The binder covered a largely hydrophobic patch on a DUF2513 domain-containing protein from Cyanophyceae, made up of short strands, neighbouring loops and the edge of a helix. Every structure and binding effect described here was a computational prediction, presumably a reasonable guess but never a measurement.

Target sequence: MKRDMELIKKILLHIEVSPNFNEPIQTSVDGYEIIDYMYHVKLLREAGFIEIFTNQPISVMGTVPSYFPTCLTWEGHEFLEATKNPTIWKKVMLTIKEKGSGIPIEILKALLIKESLKQFGL

Starting binder, a three-helix minibinder: SEERRRKEELAEEFKREADRIASELLAAFEDYKREHGVKVDEEEVRKVLVRAKKEMRKVFSRGAETGDEDEMLESINKILAEVVKRFKRIANQ

In silico complex, binder last:
């Protein structure tokens, strides 16, 4: 499955704005298949950007594992803030497009942080 | 009959799957309680799981009749998400 950066941003935004006990826990994103959604949640957990209610995913009848994201980690917040700057986001997306697919999510995080530091003159 | 036997086998399979999923949810909630140092009303937890198991079995049965596996999975995930939400509410009481 291919990594979808717009899906990643949508997932993180939804988690950020949801007070966990007053809003439904996200299980999908409109316009995306459940298998793609769960794959990206898995990547975000592996990157340390989100916390999941279950320590292990739940597989229903041997299908793709389901995750139930509950909150952003500190690093997840920092990553999301970097994505909110359209100039930074466009620059990082262009860099990724030039290099093709397969950039590890830790490298994506590093690119977003690097571009954010440039915006602050650091 | 063979058809009746097949339906009984599917119903038992769906029961086993619902029971397995409920056990995984309970284990996850035990970890959550330990990590957050909370005590909960265990009767409320049991009621949530009993209802969830009934709902999941209905969804499995409907999915087997329609053959729409994507709709079945989506419906099951909504049930599981509701369980997680209720568990967190119980833990915050």
């Amino acid at each position: 499955m291919k990594r979808d950066m717009e899906l990643i941003k949508k997932i993180l935004l939804h988690i950020e704005v949801s007070p966990n006990f007053n809003e439904p826990i996200q299980t999908s994103v409109d316009g995306y298949e459940i298998i793609d959604y769960m794959y990206h949640v898995k990547l975000l957990r592996e990157a340390g950007f989100i916390e999941i209610f279950t320590n292990q995913p739940i597989s229903v009848m041997g299908t793709v594992p389901s995750y139930f994201p509950t909150c952003l980690t500190w690093e997840g917040h920092e990553f999301l803030e970097a994505t909110k700057n359209p100039t930074i986001w466009k620059k990082v997306m262009l860099t990724i497009k030039e290099k093709g697919s397969g950039i590890p999510i830790e490298i994506l995080k590093a690119l977003l942080i690097k571009e954010s530091l440039k915006q602050f003159g650091l | 009959s063979e058809e009746r036997r097949r339906k009984e086998e599917l119903a038992e399979e769906f029961k086993r799957e619902a029971d397995r999923i409920a056990s995984e949810l309970l284990a996850a909630f035990e970890d959550y309680k330990r990590e957050h140092g909370v005590k909960v009303d265990e009767e409320e937890v049991r009621k949530v799981l009993v209802r969830a198991k009934k709902e999941m079995r209905k969804v499995f049965s409907r999915g087997a009749e329609t053959g729409d596996e994507d709709e079945m999975l989506e419906s099951i995930n909504k049930i599981l998400a509701e369980v997680v939400k209720r568990f967190k509410r119980i833990a915050n009481q």

Substitutions always refer to the binder. Each mutant was compared with its parent, the best design up to that point.

## Mutant 1: L73F

L73, in helix 3, rested against target V60. Replacing it with phenylalanine left predicted binding about the same, and the parent was kept. The ring reached target T63 as well as V60, and binder D70 no longer sat close to the like-charged target E33, but neither change brought a clear benefit.

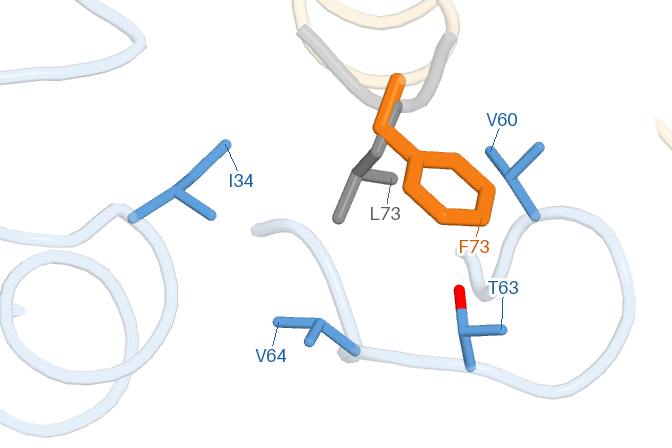
L73F with target I34, V60, T63 and V64, showing the old side chain in gray, the new one in orange and target residues in blue. Only one of the repeated predictions is pictured each time, with dashes for its possible hydrogen bonds; some don't hold up in repeat predictions, and the text doesn't count them.

## Mutant 2: F29G/Y32W/F87M/R89E

F29 and Y32 of helix 1 and F87 of helix 3 clustered around target F53, while R89 hydrogen-bonded to the backbone of target F21. The mutant underperformed in silico and could not be placed reliably on the target. Disrupting the aromatic cluster was a plausible cause, although the charge reversal could also have contributed.

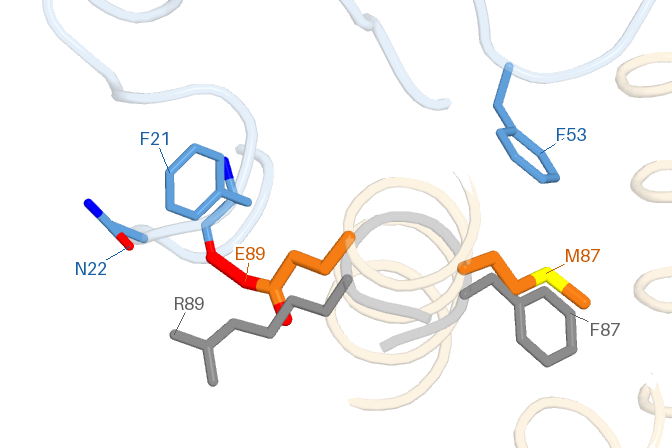
R89E and F87M with target F21, N22 and F53.

## Mutant 3: E24F/L25M/F60W/K85G

On the target, E24 grazed P57 and I58, L25 packed against I58, F60 covered V60 and M61, and K85 brushed F21, E23 and I25. Together the substitutions were predicted to impair binding severely, leaving no dependable pose. Larger rings may have crowded the interface, or glycine may have weakened helix 3.

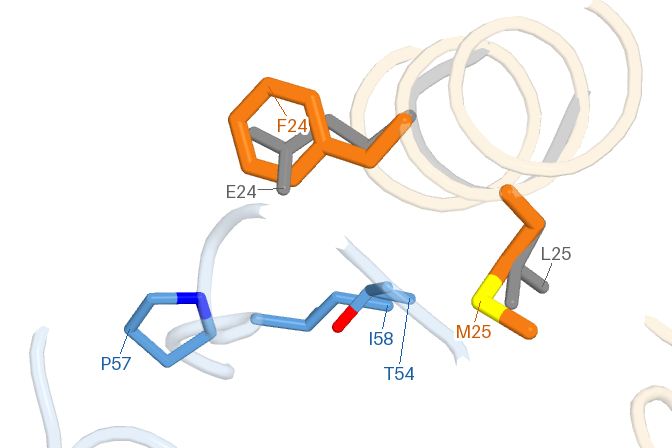
E24F and L25M, superimposed on the parent's pose, with target T54, P57 and I58.

## Mutant 4: E17D/R20Q/F60K/N77A

E17 and R20 hydrogen-bonded to the backbone of target M61 and S59, respectively. F60 lay against target V60 and M61, and N77 touched target T27 and hydrogen-bonded to S66. This combination underperformed badly in silico, and its position on the target was uncertain. It put several hydrogen bonds at risk and introduced a charge at a hydrophobic contact, so no single cause could be identified.

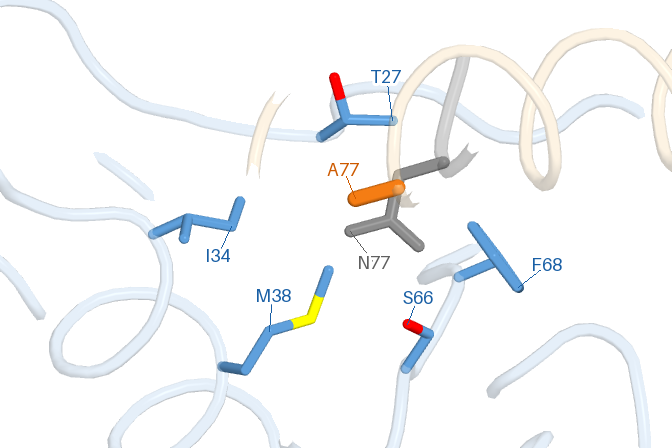
N77A with target T27, I34, M38, S66 and F68.

## Mutant 5: L25Y

L25, in helix 1, packed against target I58. Tyrosine here was predicted to impair binding, and no convincing complex emerged. Its long, polar-tipped ring probably fitted beside I58 less well than leucine did.

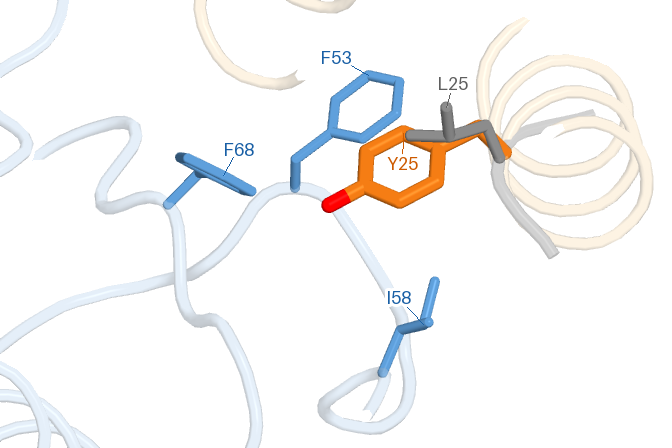
L25Y with target F53, I58 and F68.

## Mutant 6: I21F

One turn earlier, binder I21 touched both I58 and V60 on the target strand. The phenylalanine mutant underperformed by a wide margin in silico, without a reliable pose. Both side chains are hydrophobic, which suggested a problem of size or shape.

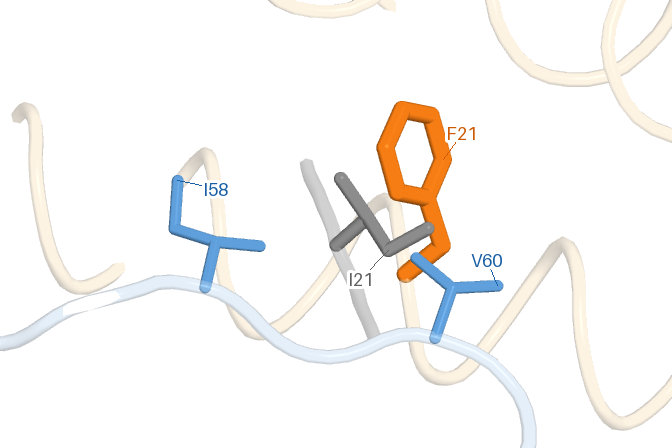
I21F with target I58 and V60.

## Mutant 7: L80W

L80, midway along helix 3, leaned on target F68. Predicted binding fell sharply with tryptophan, and the binder's placement became doubtful. The indole was probably too bulky to sit between the helix and the target.

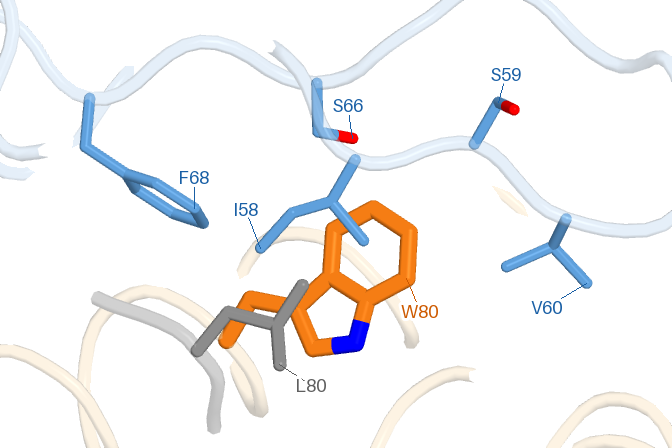
L80W with target I58, S59, V60, S66 and F68.

## Mutant 8: D31K/I76R/K78N/L80F

D31 hydrogen-bonded to target N55, I76 and L80 packed against target V60 and F68 respectively, and K78 skimmed target T27. The set was predicted to impair binding greatly and gave no trustworthy pose. Burying arginine against V60 would be costly, and phenylalanine may have crowded position 80, but neither was tested alone.

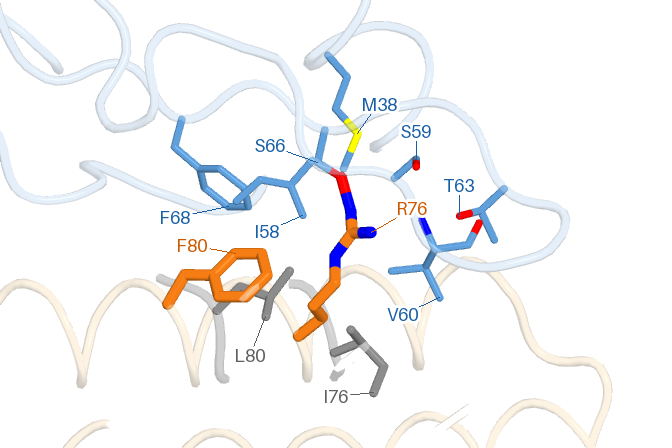
I76R and L80F with target M38, I58, S59, V60, T63, S66 and F68.

## Mutant 9: E17W

E17, in helix 1, both packed against target M61 and hydrogen-bonded to its backbone. With tryptophan, the design heavily underperformed in silico and had no well-defined binding position. The ring could not offer the carboxylate's hydrogen-bond acceptors, and its bulk may have added to the loss.

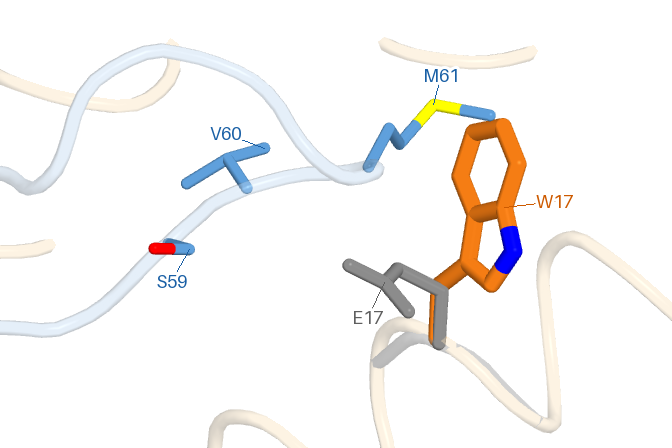
E17W, superimposed on the parent's pose, with target S59, V60 and M61.

## Mutant 10: A81V

A81, in helix 3, touched target F68. Valine was predicted to improve binding, and this mutant became the parent. V81 kept F68 and also reached target P24 and Q26, apparently filling space that alanine had left open. Elsewhere, binder E24 settled against target I58, and D70 packed on target E33 and hydrogen-bonded to the I34 backbone, while V84 lost target I25.

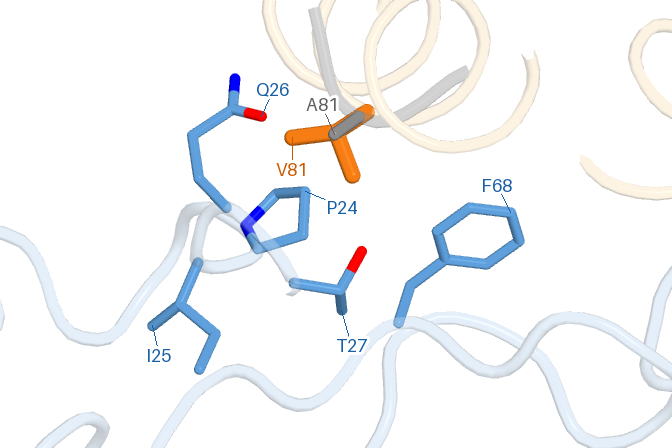
A81V with target P24, I25, Q26, T27 and F68.

## Mutant 11: E17Y/E35K/M72Q/R89Q

E17 and M72 both held target M61, whereas E35 and R89 only brushed target N55 and E23, respectively. In silico the mutant greatly underperformed its parent and could not be positioned with confidence. Weaker support for M61 was a likely factor, though the substitutions' effects could not be separated.

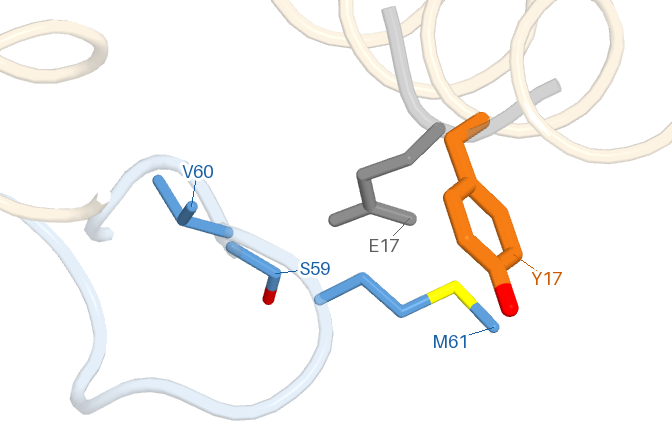
E17Y with target S59, V60 and M61.

## Mutant 12: E17K/L25M/V84R/K88M

E17 engaged target M61 and L25 met target I58. In helix 3, V84 packed against target P24, F53 and F68, and K88 touched target F53 and N22, hydrogen-bonding to the latter's backbone. A large loss of binding was predicted, with no credible pose. Arginine among hydrophobic rings and the removal of hydrogen-bonding groups at 17 and 88 were all possible causes.

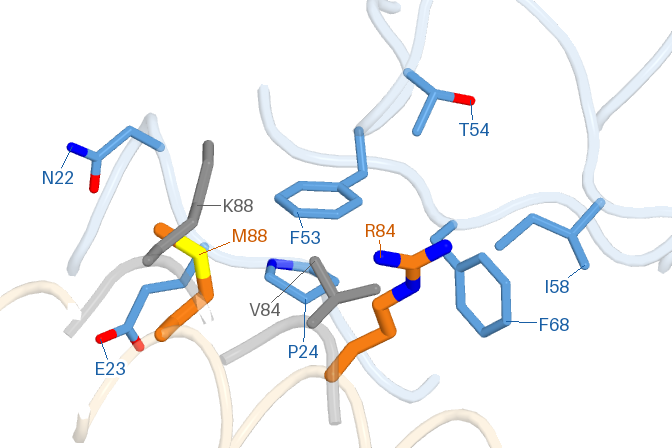
V84R and K88M with target N22, E23, P24, F53, T54, I58 and F68.

## Mutant 13: E24T

Binder E24, in helix 1, now lay against target I58. Threonine was predicted to impair binding substantially. T24 still touched I58, and binder K78 and V81 gained contact with target T27 while N77 lost its hydrogen bond to it. These small shifts did not explain so large a drop.

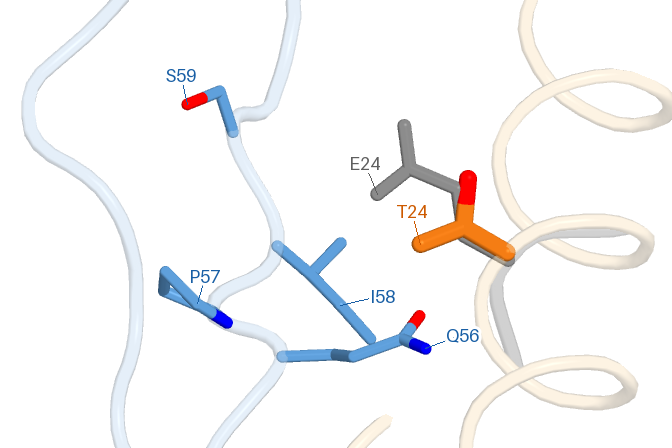
E24T with target Q56, P57, I58 and S59.

## Mutant 14: K78E

K78, in helix 3, made only glancing contact with target Q26. The charge reversal performed on a par with the parent in silico and was not retained. Glutamate grazed Q26 in the same way, suggesting that charge mattered little at this peripheral site.

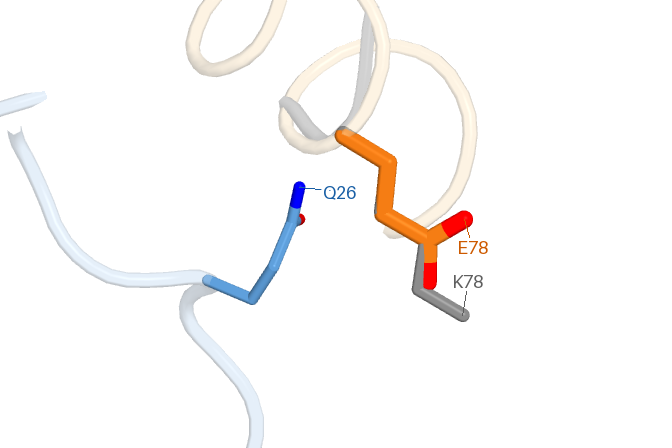
K78E with target Q26.

## Mutant 15: L25P

L25 supplied a hydrophobic contact from helix 1 to target I58. The proline mutant underperformed drastically in silico and found no dependable position. Proline lacks the backbone NH that a helix needs, so it probably distorted helix 1 as well as giving up leucine's packing.

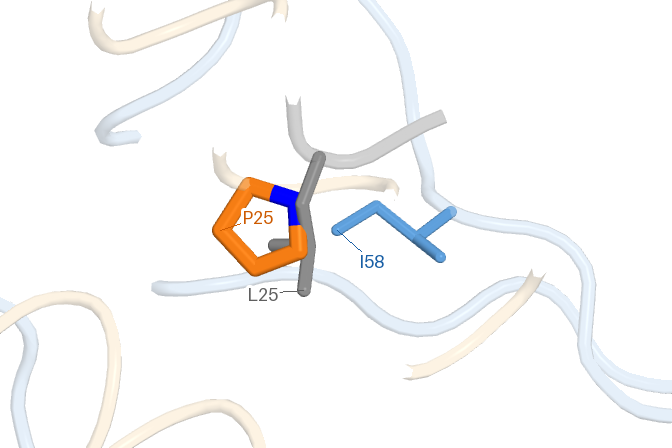
L25P with target I58.

## Mutant 16: V81E

V81 nestled among target P24, Q26 and F68. Glutamate was predicted to impair binding severely, and the modelled complex became unreliable. A carboxylate was presumably hard to bury beside proline and phenylalanine.

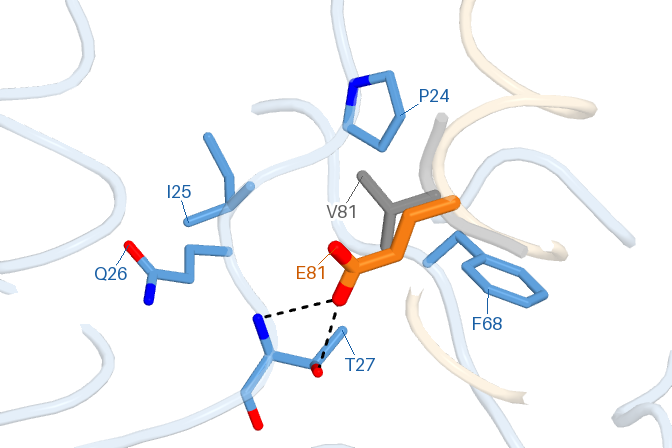
V81E with target P24, I25, Q26, T27 and F68.

## Mutant 17: V84F

V84, in helix 3, touched target P24, F53 and F68. Phenylalanine outperformed valine in silico and was carried forward. The ring left P24, kept F53 and F68, and extended to target T54 and I58, while binder L80 gained target I58 and V81 gained target I25. Fuller hydrophobic packing apparently outweighed the loss of the binder's E24 contact with target I58, its K85 contact with target E23 and its N77 hydrogen bond to target T27.

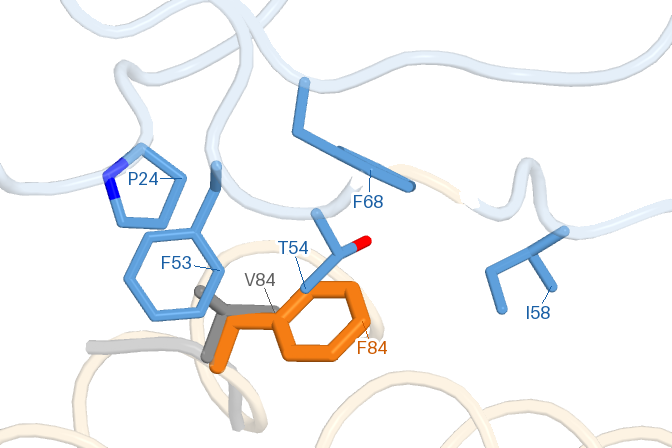
V84F with target P24, F53, T54, I58 and F68.

## Mutant 18: S61M/D70N/L73F/K78R

S61, in helix 2, had no consistent target contact. D70 hydrogen-bonded to the backbone of target I34 but pressed against the like-charged E33. L73 touched target I34, I35, V60 and T63, and K78 grazed target Q26. The combination was predicted to improve binding and was adopted.

N70 kept the packing and hydrogen bond without the charge repulsion. F73 retained target I34 and V60 and exchanged I35 and T63 for M61 and V64, while binder M61 and R78 remained peripheral. Binder E24 regained target I58 and N77 its bond to target T27, though V81 lost target I25. Charge relief and repacking may both have helped, but neither was isolated, and L73F alone had made little difference in the starting design.

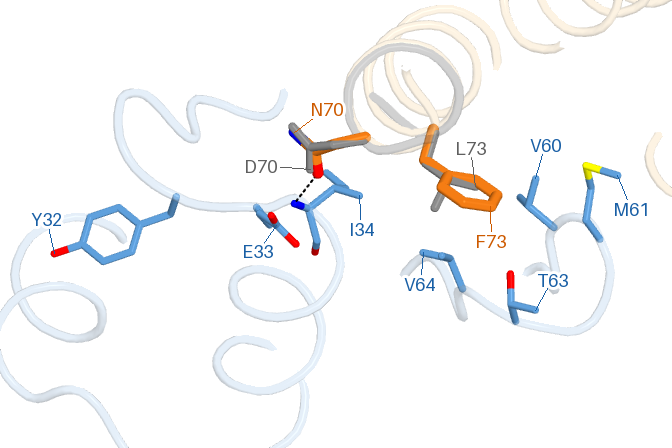
L73F and D70N with target Y32, E33, I34, V60, M61, T63 and V64.

## The resulting design

Mutant 18 was the best overall, carrying S61M/D70N/L73F/K78R/A81V/V84F. It far outperformed the starting binder in silico, with a confidently predicted interface.

Final sequence: SEERRRKEELAEEFKREADRIASELLAAFEDYKREHGVKVDEEEVRKVLVRAKKEMRKVFMRGAETGDENEMFESINRILVEVFKRFKRIANQ

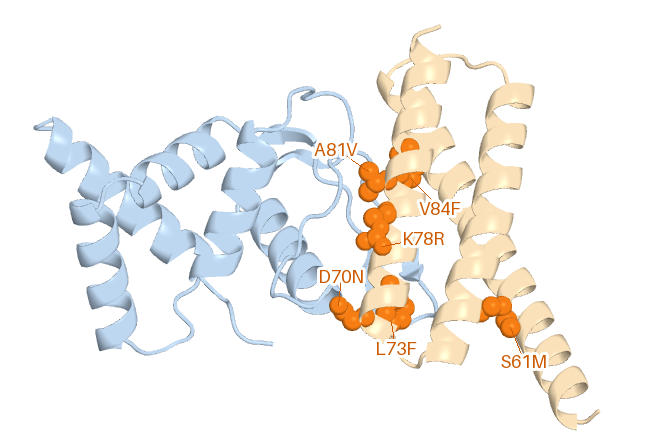
The whole final complex, with the target in pale blue, the binder in pale orange and side chains that differ from the start as orange spheres.

## What the target wanted

The predictions favored closely fitted hydrophobic side chains over target F53, I58, V60, M61 and F68. The clearest gains came from a small branched residue at binder position 81 and an aromatic ring at 84. Binder I21, L25 and L80 were best left aliphatic, while Y32, F60, M72, F73 and I76 completed the packing.

Around that core, the favored design used binder E17, R20 and E24 to hydrogen-bond to the target backbone at M61 and S59, N77 to bond to target T27, and R89 to form a salt bridge with target E23. Neutral N70 appeared to suit the site beside target E33, although it was tested only in combination, and position 78 tolerated either charge. The predictions argued against large rings at binder positions 17, 21, 25 and 80, threonine at 24, proline within helix 1, and charge in the hydrophobic patch, most clearly at 81.